# Shaping a nanobody against a clostridial anti-sigma factor antagonist

The target is an anti-sigma factor antagonist from Clostridia.

Target sequence: MPVTIETNGSTMTARLSGELDHHHTQKLREEIDRSVQKERPARLALDFSGVEFMDSSGIGLVLGRYRMMQELNGKLVLRAMPPHIRRVMRVAGIGSLEIEEESCV

Starting nanobody, numbered sequentially along the chain: QVQLVESGGGLVQAGGSLRLSCAASGSISIIYLYGWYRQAPGKQRDFLAVIFRDGGTDYADSVKGRFTISRDNAKNTAYLQMNSLKVEDTAVYYCAALALASLSTIYWGQGTQVTVSS

This is the structural model for those sequences.
Amino acid sequence: MPVTIETNGSTMTARLSGELDHHHTQKLREEIDRSVQKERPARLALDFSGVEFMDSSGIGLVLGRYRMMQELNGKLVLRAMPPHIRRVMRVAGIGSLEIEEESCV
Amino acid sequence: QVQLVESGGGLVQAGGSLRLSCAASGSISIIYLYGWYRQAPGKQRDFLAVIFRDGGTDYADSVKGRFTISRDNAKNTAYLQMNSLKVEDTAVYYCAALALASLSTIYWGQGTQVTVSS
């Protein structure tokens, strides 16, 4: 699945879709990381509005981007999580990290 | 509809080991993931580890390398192997689960006490 990446001011948004599993996340990680290294945004937003499922690879994608943004003194934002994705994140411990959450209006 | 019962807690000396179990029962659907948490007196409930149905795991940095989560799907049971225990590990340990058929509810166990003496 291709990721759509756009930048507005100092915020880069990566729009994720479909299934975040072992088959799909490697290229997503590489594409996001390449864009962040090039643009060095103050905020990276991961948009989950199109995500239907995620397994442990999806959690790894979030955690890796969290650590990357900390190294850049930036912020990771989790945007527009469907309720079932939010519950997976909560049980997987994402809520214990200093990560901003934004809902879809 | 799903009940989680933790066991295996107790008193142990620093440097020791304990293995916790979390048995799921009731109207069992496939358990999508299990999590382990702990809460020390006066503190927030802290994440420790998660294991997904596919066997993927992740750990809090504070326990990585010392704790190992595992699961036995035939027994509907998750485990937390805790090695090199420290006094700071003293807490009530909780199991959580999210069932595949009902992703709308997080199930929690009632907790098991772990006390590490110096």

Every structure here is predicted, and every verdict on binding is computed from those models rather than measured.

## The binder's loops around target Val88

Binder Tyr32, in CDR1, rests against target Phe53 and Val88 and hydrogen-bonds to the Met54 backbone. Binder Ile106, in CDR3, meets target Arg90 and Val91. Would the Y32L/I106D variant bind better or worse than the starting design, our reference?

Result: Neither; it is predicted to bind about the same. Leu32 only grazes target Val88, while Asp106 forms a salt bridge with target Arg90, so loss and gain may cancel. The reference stays, as it does whenever a variant fails to beat it.

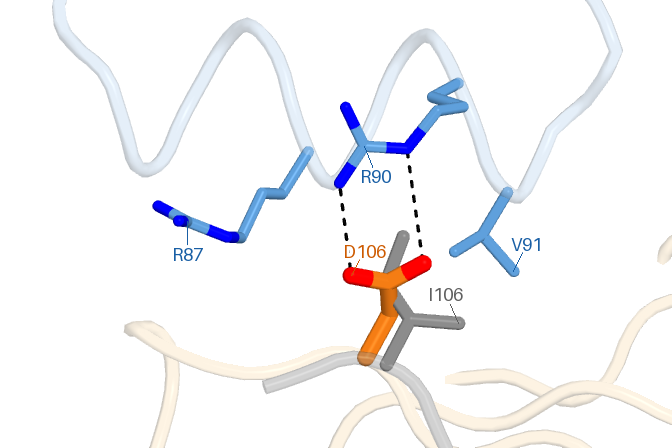
I106D beside target Arg87, Arg90 and Val91, with the old side chain gray, the new one orange and target residues blue. The close-ups each come from a single predicted structure, whose polar contacts are dashed; only those that persist from model to model count as bonds in the text.

Binder Leu33, in CDR1, lies on target Val88 and Val91, sharing the latter with binder Ile106. Does L33Y/I106D affect binding?

Result: It seems to: predicted binding weakens, and no reliable complex emerges. Since Asp106 is tolerated in the previous variant, suspicion falls on the bulkier Tyr33.

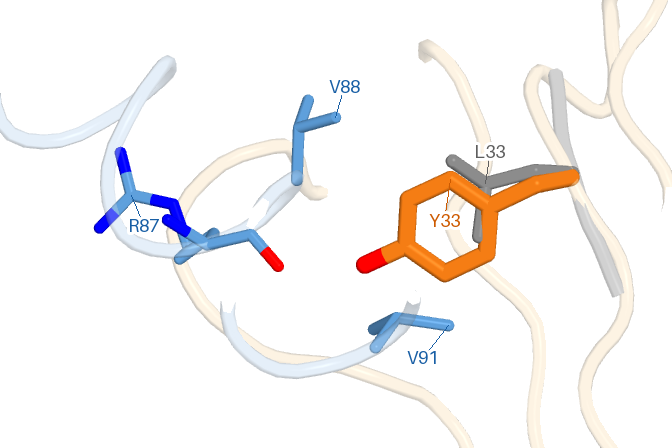
L33Y, overlaid on the reference pose, with target Arg87, Val88 and Val91.

In CDR3, Leu98 contacts target Arg87 and Val88, while Ser104 just brushes that arginine. Does L98F/S104V strengthen or weaken the complex?

Result: It weakens the modelled complex, leaving the binder's placement uncertain. A rigid ring may fit poorly where leucine sits, though either change could be responsible.

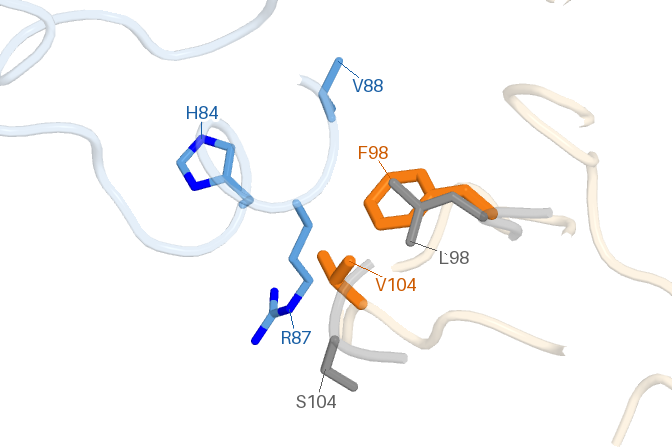
L98F/S104V near target His84, Arg87 and Val88.

Binder Tyr32, Leu33 and Ile106 together cover target Phe53, Val88, Arg90 and Val91. Does Y32W/L33H/I106Y compromise binding?

Result: Yes, predicted binding is compromised. There is no dependable geometry to inspect, but three new ring side chains might crowd this patch.

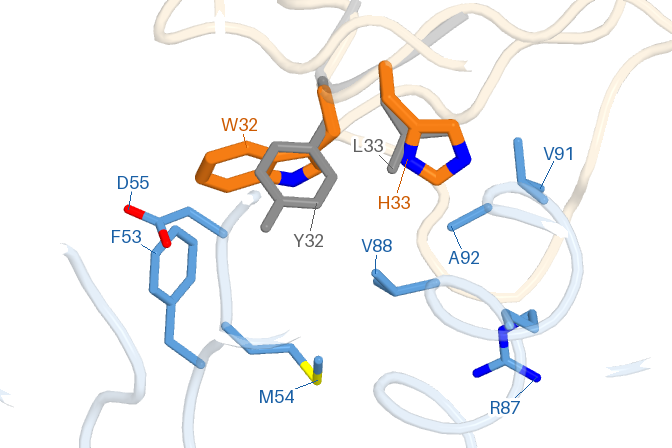
Y32W/L33H on the reference pose, with target residues including Phe53, Val88 and Val91.

## CDR2 and the surrounding contacts

Binder Phe52, in CDR2, spans target Asp55, Ser56, Ile59 and Val88; binder Ser104 scarcely reaches target Arg87. What is your best estimate: does F52I/S104Y strengthen, weaken or preserve binding?

Result: It weakens binding, by this computed estimate, and the pose is unresolved. Isoleucine plausibly cannot cover the surface that a flat phenyl ring does.

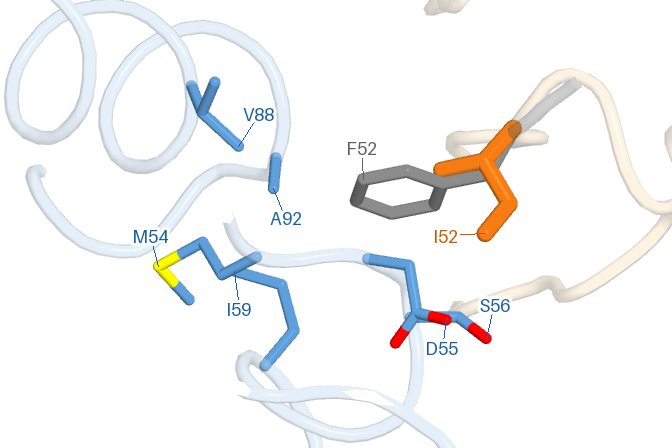
F52I on the reference pose, near target Asp55, Ser56, Ile59 and Val88.

The binder's Tyr32 and Phe52 both lean on target Val88. After Y32I/F52Y, does it bind more or less avidly?

Result: Less avidly, the prediction suggests, with no settled arrangement. Losing one ring could matter, as could adding a hydroxyl to the other in partly nonpolar surroundings.

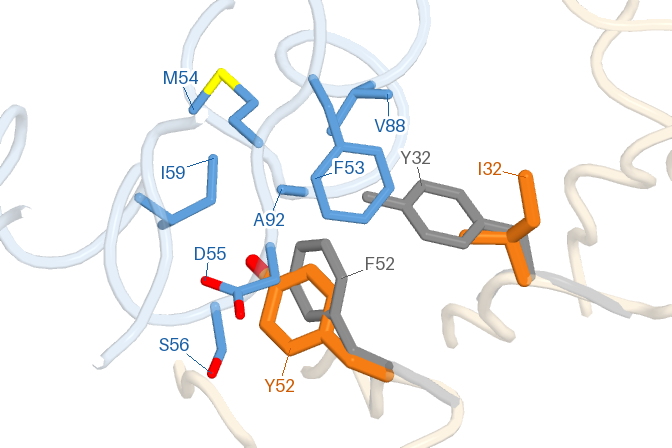
Y32I/F52Y on the reference pose, near target Phe53, Asp55, Ile59 and Val88.

Binder Val50, in CDR2, touches target Ala92, and binder Ile106 lies against target Arg90 and Val91. Would V50L/I106V bind better or worse?

Result: Worse than the reference, in a prediction that cannot place the binder securely. Both changes keep the hydrophobic character, which suggests that size and shape matter too.

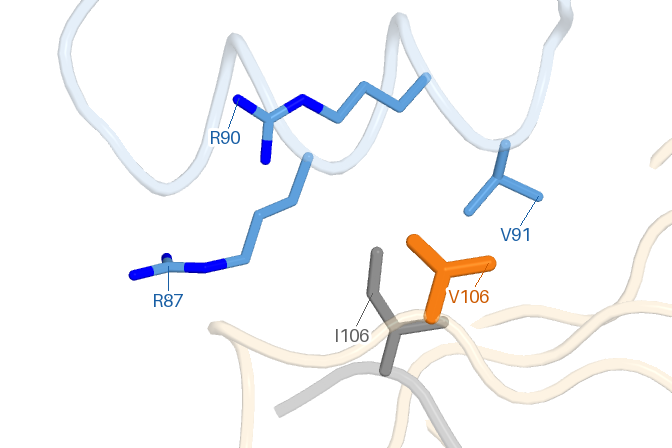
I106V beside target Arg87, Arg90 and Val91.

In CDR1, Tyr32 covers target Phe53 and Val88, and Gly35 lies just within reach of target Val91. Does Y32I/G35R affect binding?

Result: It seems to: modelled binding weakens and the docking becomes unclear. A long, charged arginine may find no room at a glycine site, although Y32I is also a suspect.

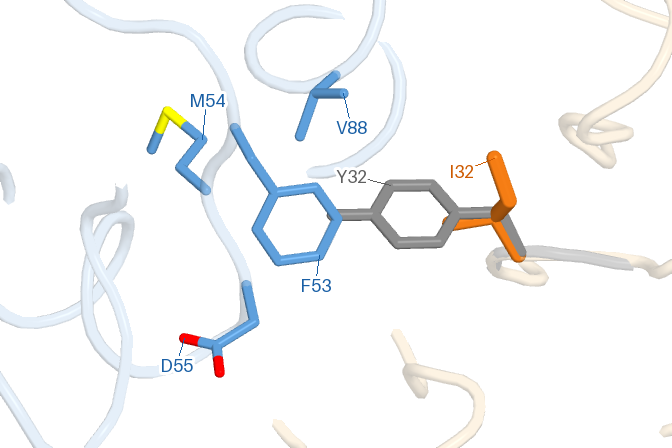
Y32I on the reference pose, with target Phe53, Met54, Asp55 and Val88.

Binder Asp54, in CDR2, sits near the like charge of target Asp55; binder Ile106 contacts target Arg90 and Val91. Does D54I/I106L strengthen or weaken the complex?

Result: It is predicted to weaken it, and gives no trustworthy structure. Any relief from repulsion is apparently outweighed, perhaps by putting a greasy group in a polar spot.

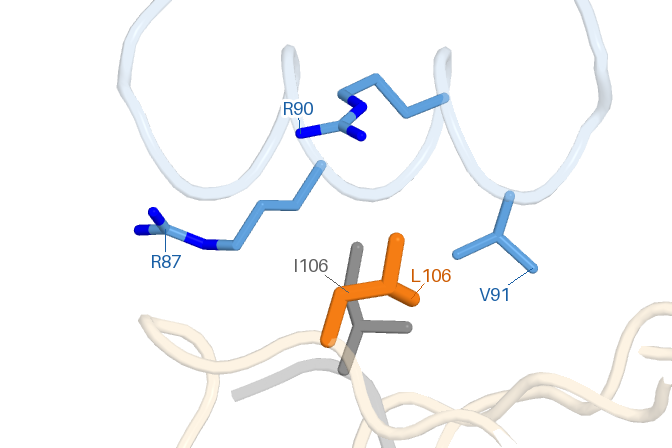
I106L beside target Arg87, Arg90 and Val91.

Binder Leu103, in CDR3, rests on target His84 and makes a backbone hydrogen bond to target Arg87. Binder Asp54 still faces target Asp55. Does D54A/L103H compromise binding?

Result: Yes, binding is expected to suffer. With the orientation in doubt, contacts cannot say which change is costly.

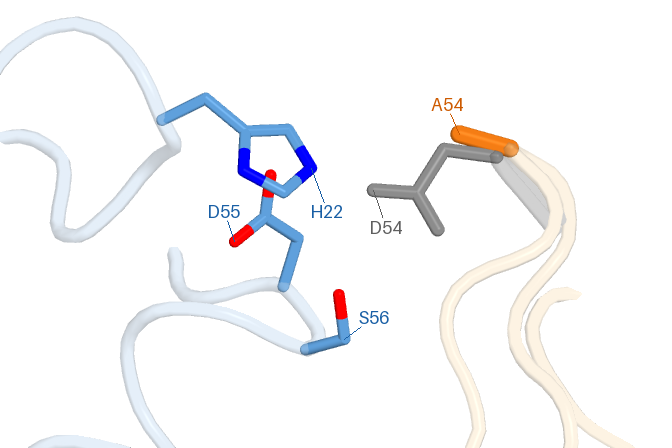
D54A on the reference pose, with target His22, Asp55 and Ser56.

Binder Tyr32 bonds to the target's Met54 backbone, Gly56 in CDR2 skims target Ser56, and binder Leu103 meets target His84. Would you estimate that Y32F/G56D/L103S strengthens, weakens or preserves binding?

Result: It weakens predicted binding, with no convincing complex. Another acid near target Asp55, or reduced packing from the small serine, could account for this.

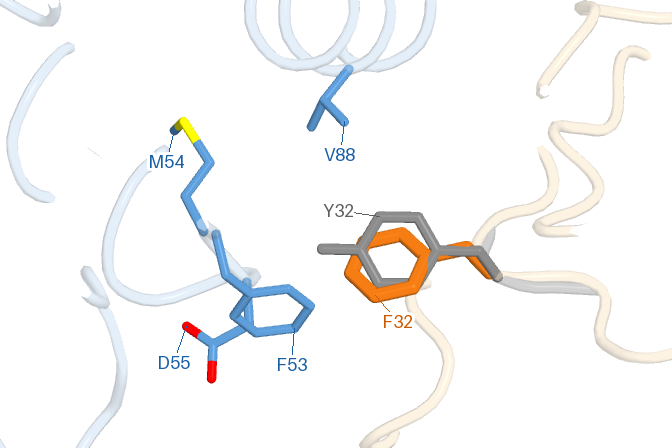
Y32F on the reference pose, with target Phe53, Met54, Asp55 and Val88.

Binder Phe52 and Leu103 offer nonpolar surfaces to target Ile59 and His84, respectively. After F52Y/L103E, is binding more or less avid?

Result: Less avid, as modelled, and the fit is again undetermined. Both changes add polar groups, which may be costly to strip of water.

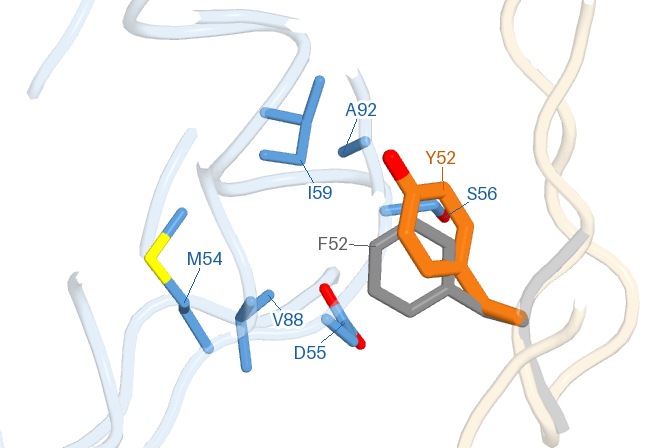
F52Y on the reference pose, near target Asp55, Ser56, Ile59 and Val88.

## CDR1 and the target helix bearing Leu63

Binder Leu33 touches target Val88 and Val91, whereas Ile28 in CDR1 and Ser102 in CDR3 have no lasting contact. Would I28V/L33P/S102D bind better or worse?

Result: Better, by prediction, and this variant becomes the reference. Pro33 keeps only target Val91, but binder Tyr32 gains packing against target Asp55, and binder Phe52 against target Ala92. Proline restricts the backbone and may help seat nearby residues, though its effect is not isolated.

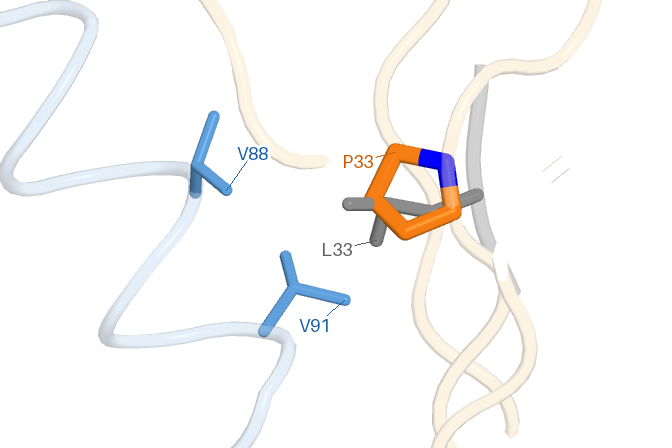
L33P beside target Val88 and Val91.

Binder Asp58, in CDR2, lies against target Leu63; Ser29, in CDR1, has no regular partner. Does S29G/D58F affect binding?

Result: It seems to: predicted binding improves greatly, and both changes enter the reference. Phe58 spreads across target Ser56, Ile59, Gly60 and Leu63. Binder Asp54 gains a hydrogen bond to the target's Ser56 backbone, and binder Lys64 is no longer close to the like charge of target Arg67.

The likeliest reason is that a ring suits this largely nonpolar helix face better than a carboxylate, especially where glycine leaves room. A contribution from S29G cannot be excluded.

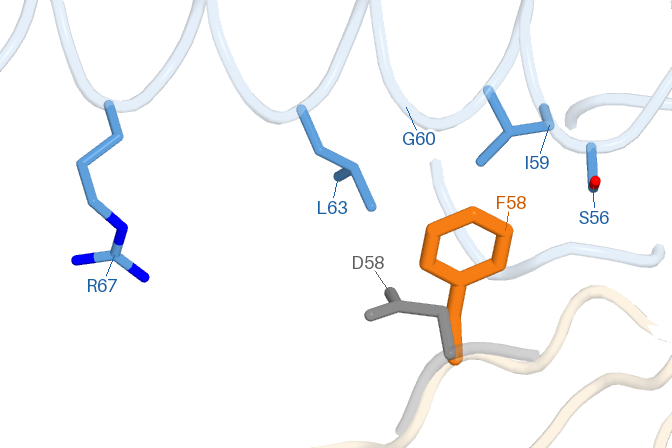
D58F with target Ser56, Ile59, Gly60, Leu63 and Arg67.

## Around the target's Phe53 loop

Binder Phe52 now reaches from target Asp55 to Ala92, binder Asp54 hydrogen-bonds to target Ser56, and binder Ser104 grazes target Arg87. Does F52Y/D54R/S104Q strengthen or weaken the complex?

Result: It sharply weakens the predicted complex. Tyr52 loses target Ala92, and Arg54 finds no steady partner despite the acidic target Asp55. These losses seem to outweigh Gln104's packing and backbone hydrogen bond with target Arg87, and a new bond from binder Tyr37 to the target's Gly93 backbone.

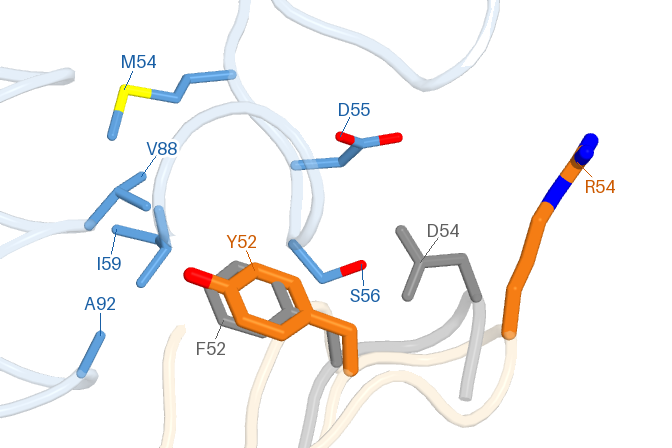
F52Y/D54R with target residues including Asp55, Ser56 and Ala92.

Binder Tyr32 contacts target Phe53, Met54, Asp55 and Val88, with hydrogen bonds to that loop's backbone. Ala99, in CDR3, makes no consistent contact. Does Y32L/A99R compromise binding?

Result: It doesn't; it strengthens predicted binding, giving a new reference. Leu32 and binder Leu100 both settle against target Phe53, Arg99 has no stable contact, and binder Asp54 loses its bond to the target's Ser56 backbone. Hydrophobic packing may repay the lost bonds. Yet Y32L gives no gain alongside I106D in the starting design, so its companion change or the background probably matters.

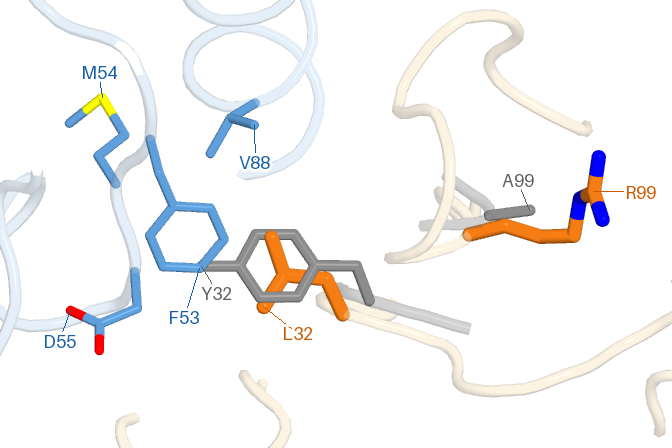
Y32L/A99R with target Phe53, Met54, Asp55 and Val88.

## CDR2 and CDR3 along the target helices

Binder Val50 touches target Val91 and Ala92. Binder Leu98 covers target Arg87, Val88 and Val91, and binder Leu103 meets target His84 and Val88. By your estimate, does V50S/L98G/L103Y strengthen, weaken or preserve binding?

Result: It weakens computed binding severely. Ser50 hydrogen-bonds to the target's Ala92 backbone, but Gly98 hardly reaches target Val91 and Tyr103 loses target Val88. Binder Tyr37 and Ser104 also lose hydrogen bonds, and binder Phe58 slips off target Gly60. Stripping nonpolar cover from the target's valines probably loosens the wider interface.

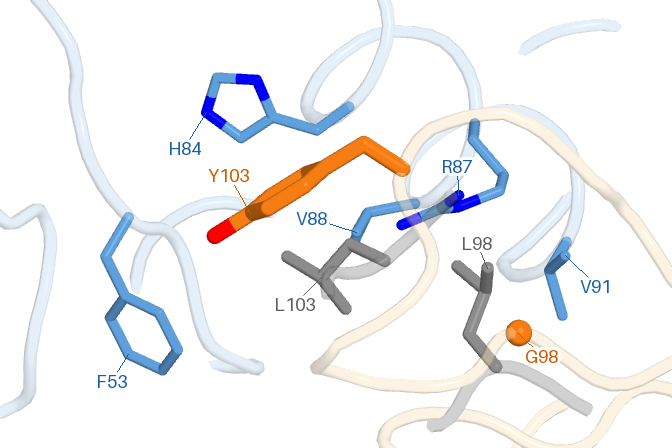
L98G/L103Y with target Phe53, His84, Arg87, Val88 and Val91.

Binder Asp54 bonds to target Ser56 beside Asp55, while binder Leu103 rests on target His84 and Val88. After D54N/L103G, is binding more or less avid?

Result: Less avid, according to the model. Asn54 hydrogen-bonds to target Asp55 and Ser56, which looks favorable. Gly103 keeps the backbone bond to target Arg87 but loses the packing, making it the likelier cause.

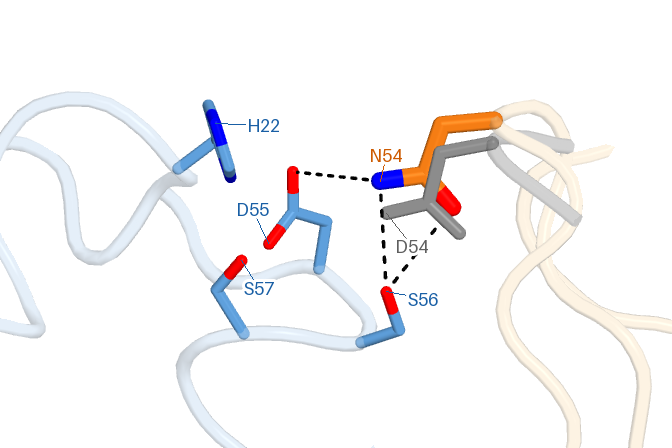
D54N with target His22, Asp55, Ser56 and Ser57.

Binder Phe52 and Leu98 share target Val88, and Leu100, in CDR3, touches target Phe53. Would F52Y/L98M/L100V bind better or worse?

Result: Far worse than the reference, by prediction, with no credible pose to explain it. Every variant carrying F52Y fares poorly, hinting that the hydroxyl is unwelcome, though it is never tested alone.

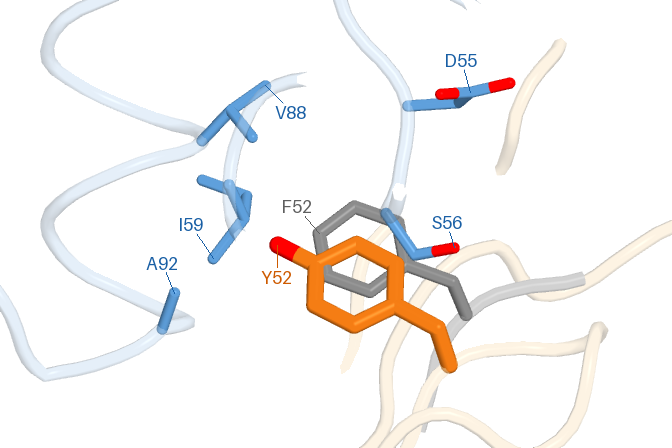
F52Y with target Asp55, Ser56, Ile59, Val88 and Ala92.

## The whole interface

The best design carries I28V/S29G/Y32L/L33P/D58F/A99R/S102D. Its interface is modelled with confidence, and it is predicted to bind far better than the start.

Final sequence: QVQLVESGGGLVQAGGSLRLSCAASGSVGIILPYGWYRQAPGKQRDFLAVIFRDGGTFYADSVKGRFTISRDNAKNTAYLQMNSLKVEDTAVYYCAALRLADLSTIYWGQGTQVTVSS

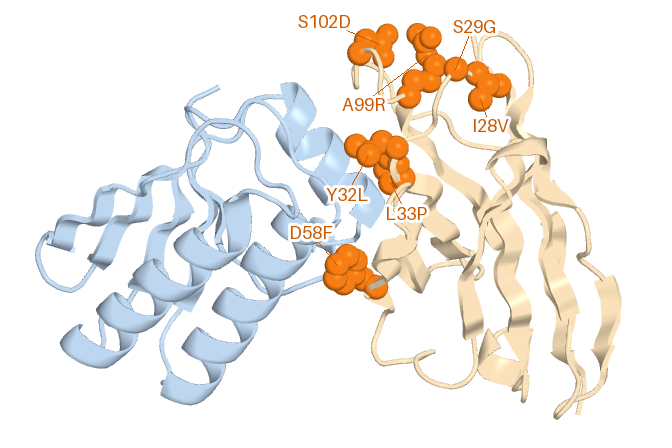
The final complex, with the target pale blue, the binder pale orange and side chains that differ from the start as orange spheres.

What does this target want? The predictions favor closely fitted nonpolar side chains. Binder Phe52 bridges the target helices bearing Ile59 and Val88, while binder Phe58, part of the largest gain, covers target Gly60 and Leu63. The binder's Pro33, Val50, Leu98, Leu103 and Ile106 line the target from His84 to Ala92, and its Leu32 and Leu100 meet target Phe53. In the framework, Phe47 adds cover over target Ala92 and Gly93.

The favored polar contacts run from binder Tyr37 to the target's Arg90 and Val91 backbone, from the CDR3 backbone to target Arg87, and from binder Asp54 to target Ser56, despite the like charge nearby.

The predictions disfavor variants that put tyrosine or isoleucine at binder position 52, add an aromatic ring at 33, or replace the binder's Val50, Asp54, Leu98 or Leu103. Because the changes come in groups, each preference is an inference. Overall, the models favor extending hydrophobic cover, and disfavor giving it up for an extra hydrogen bond.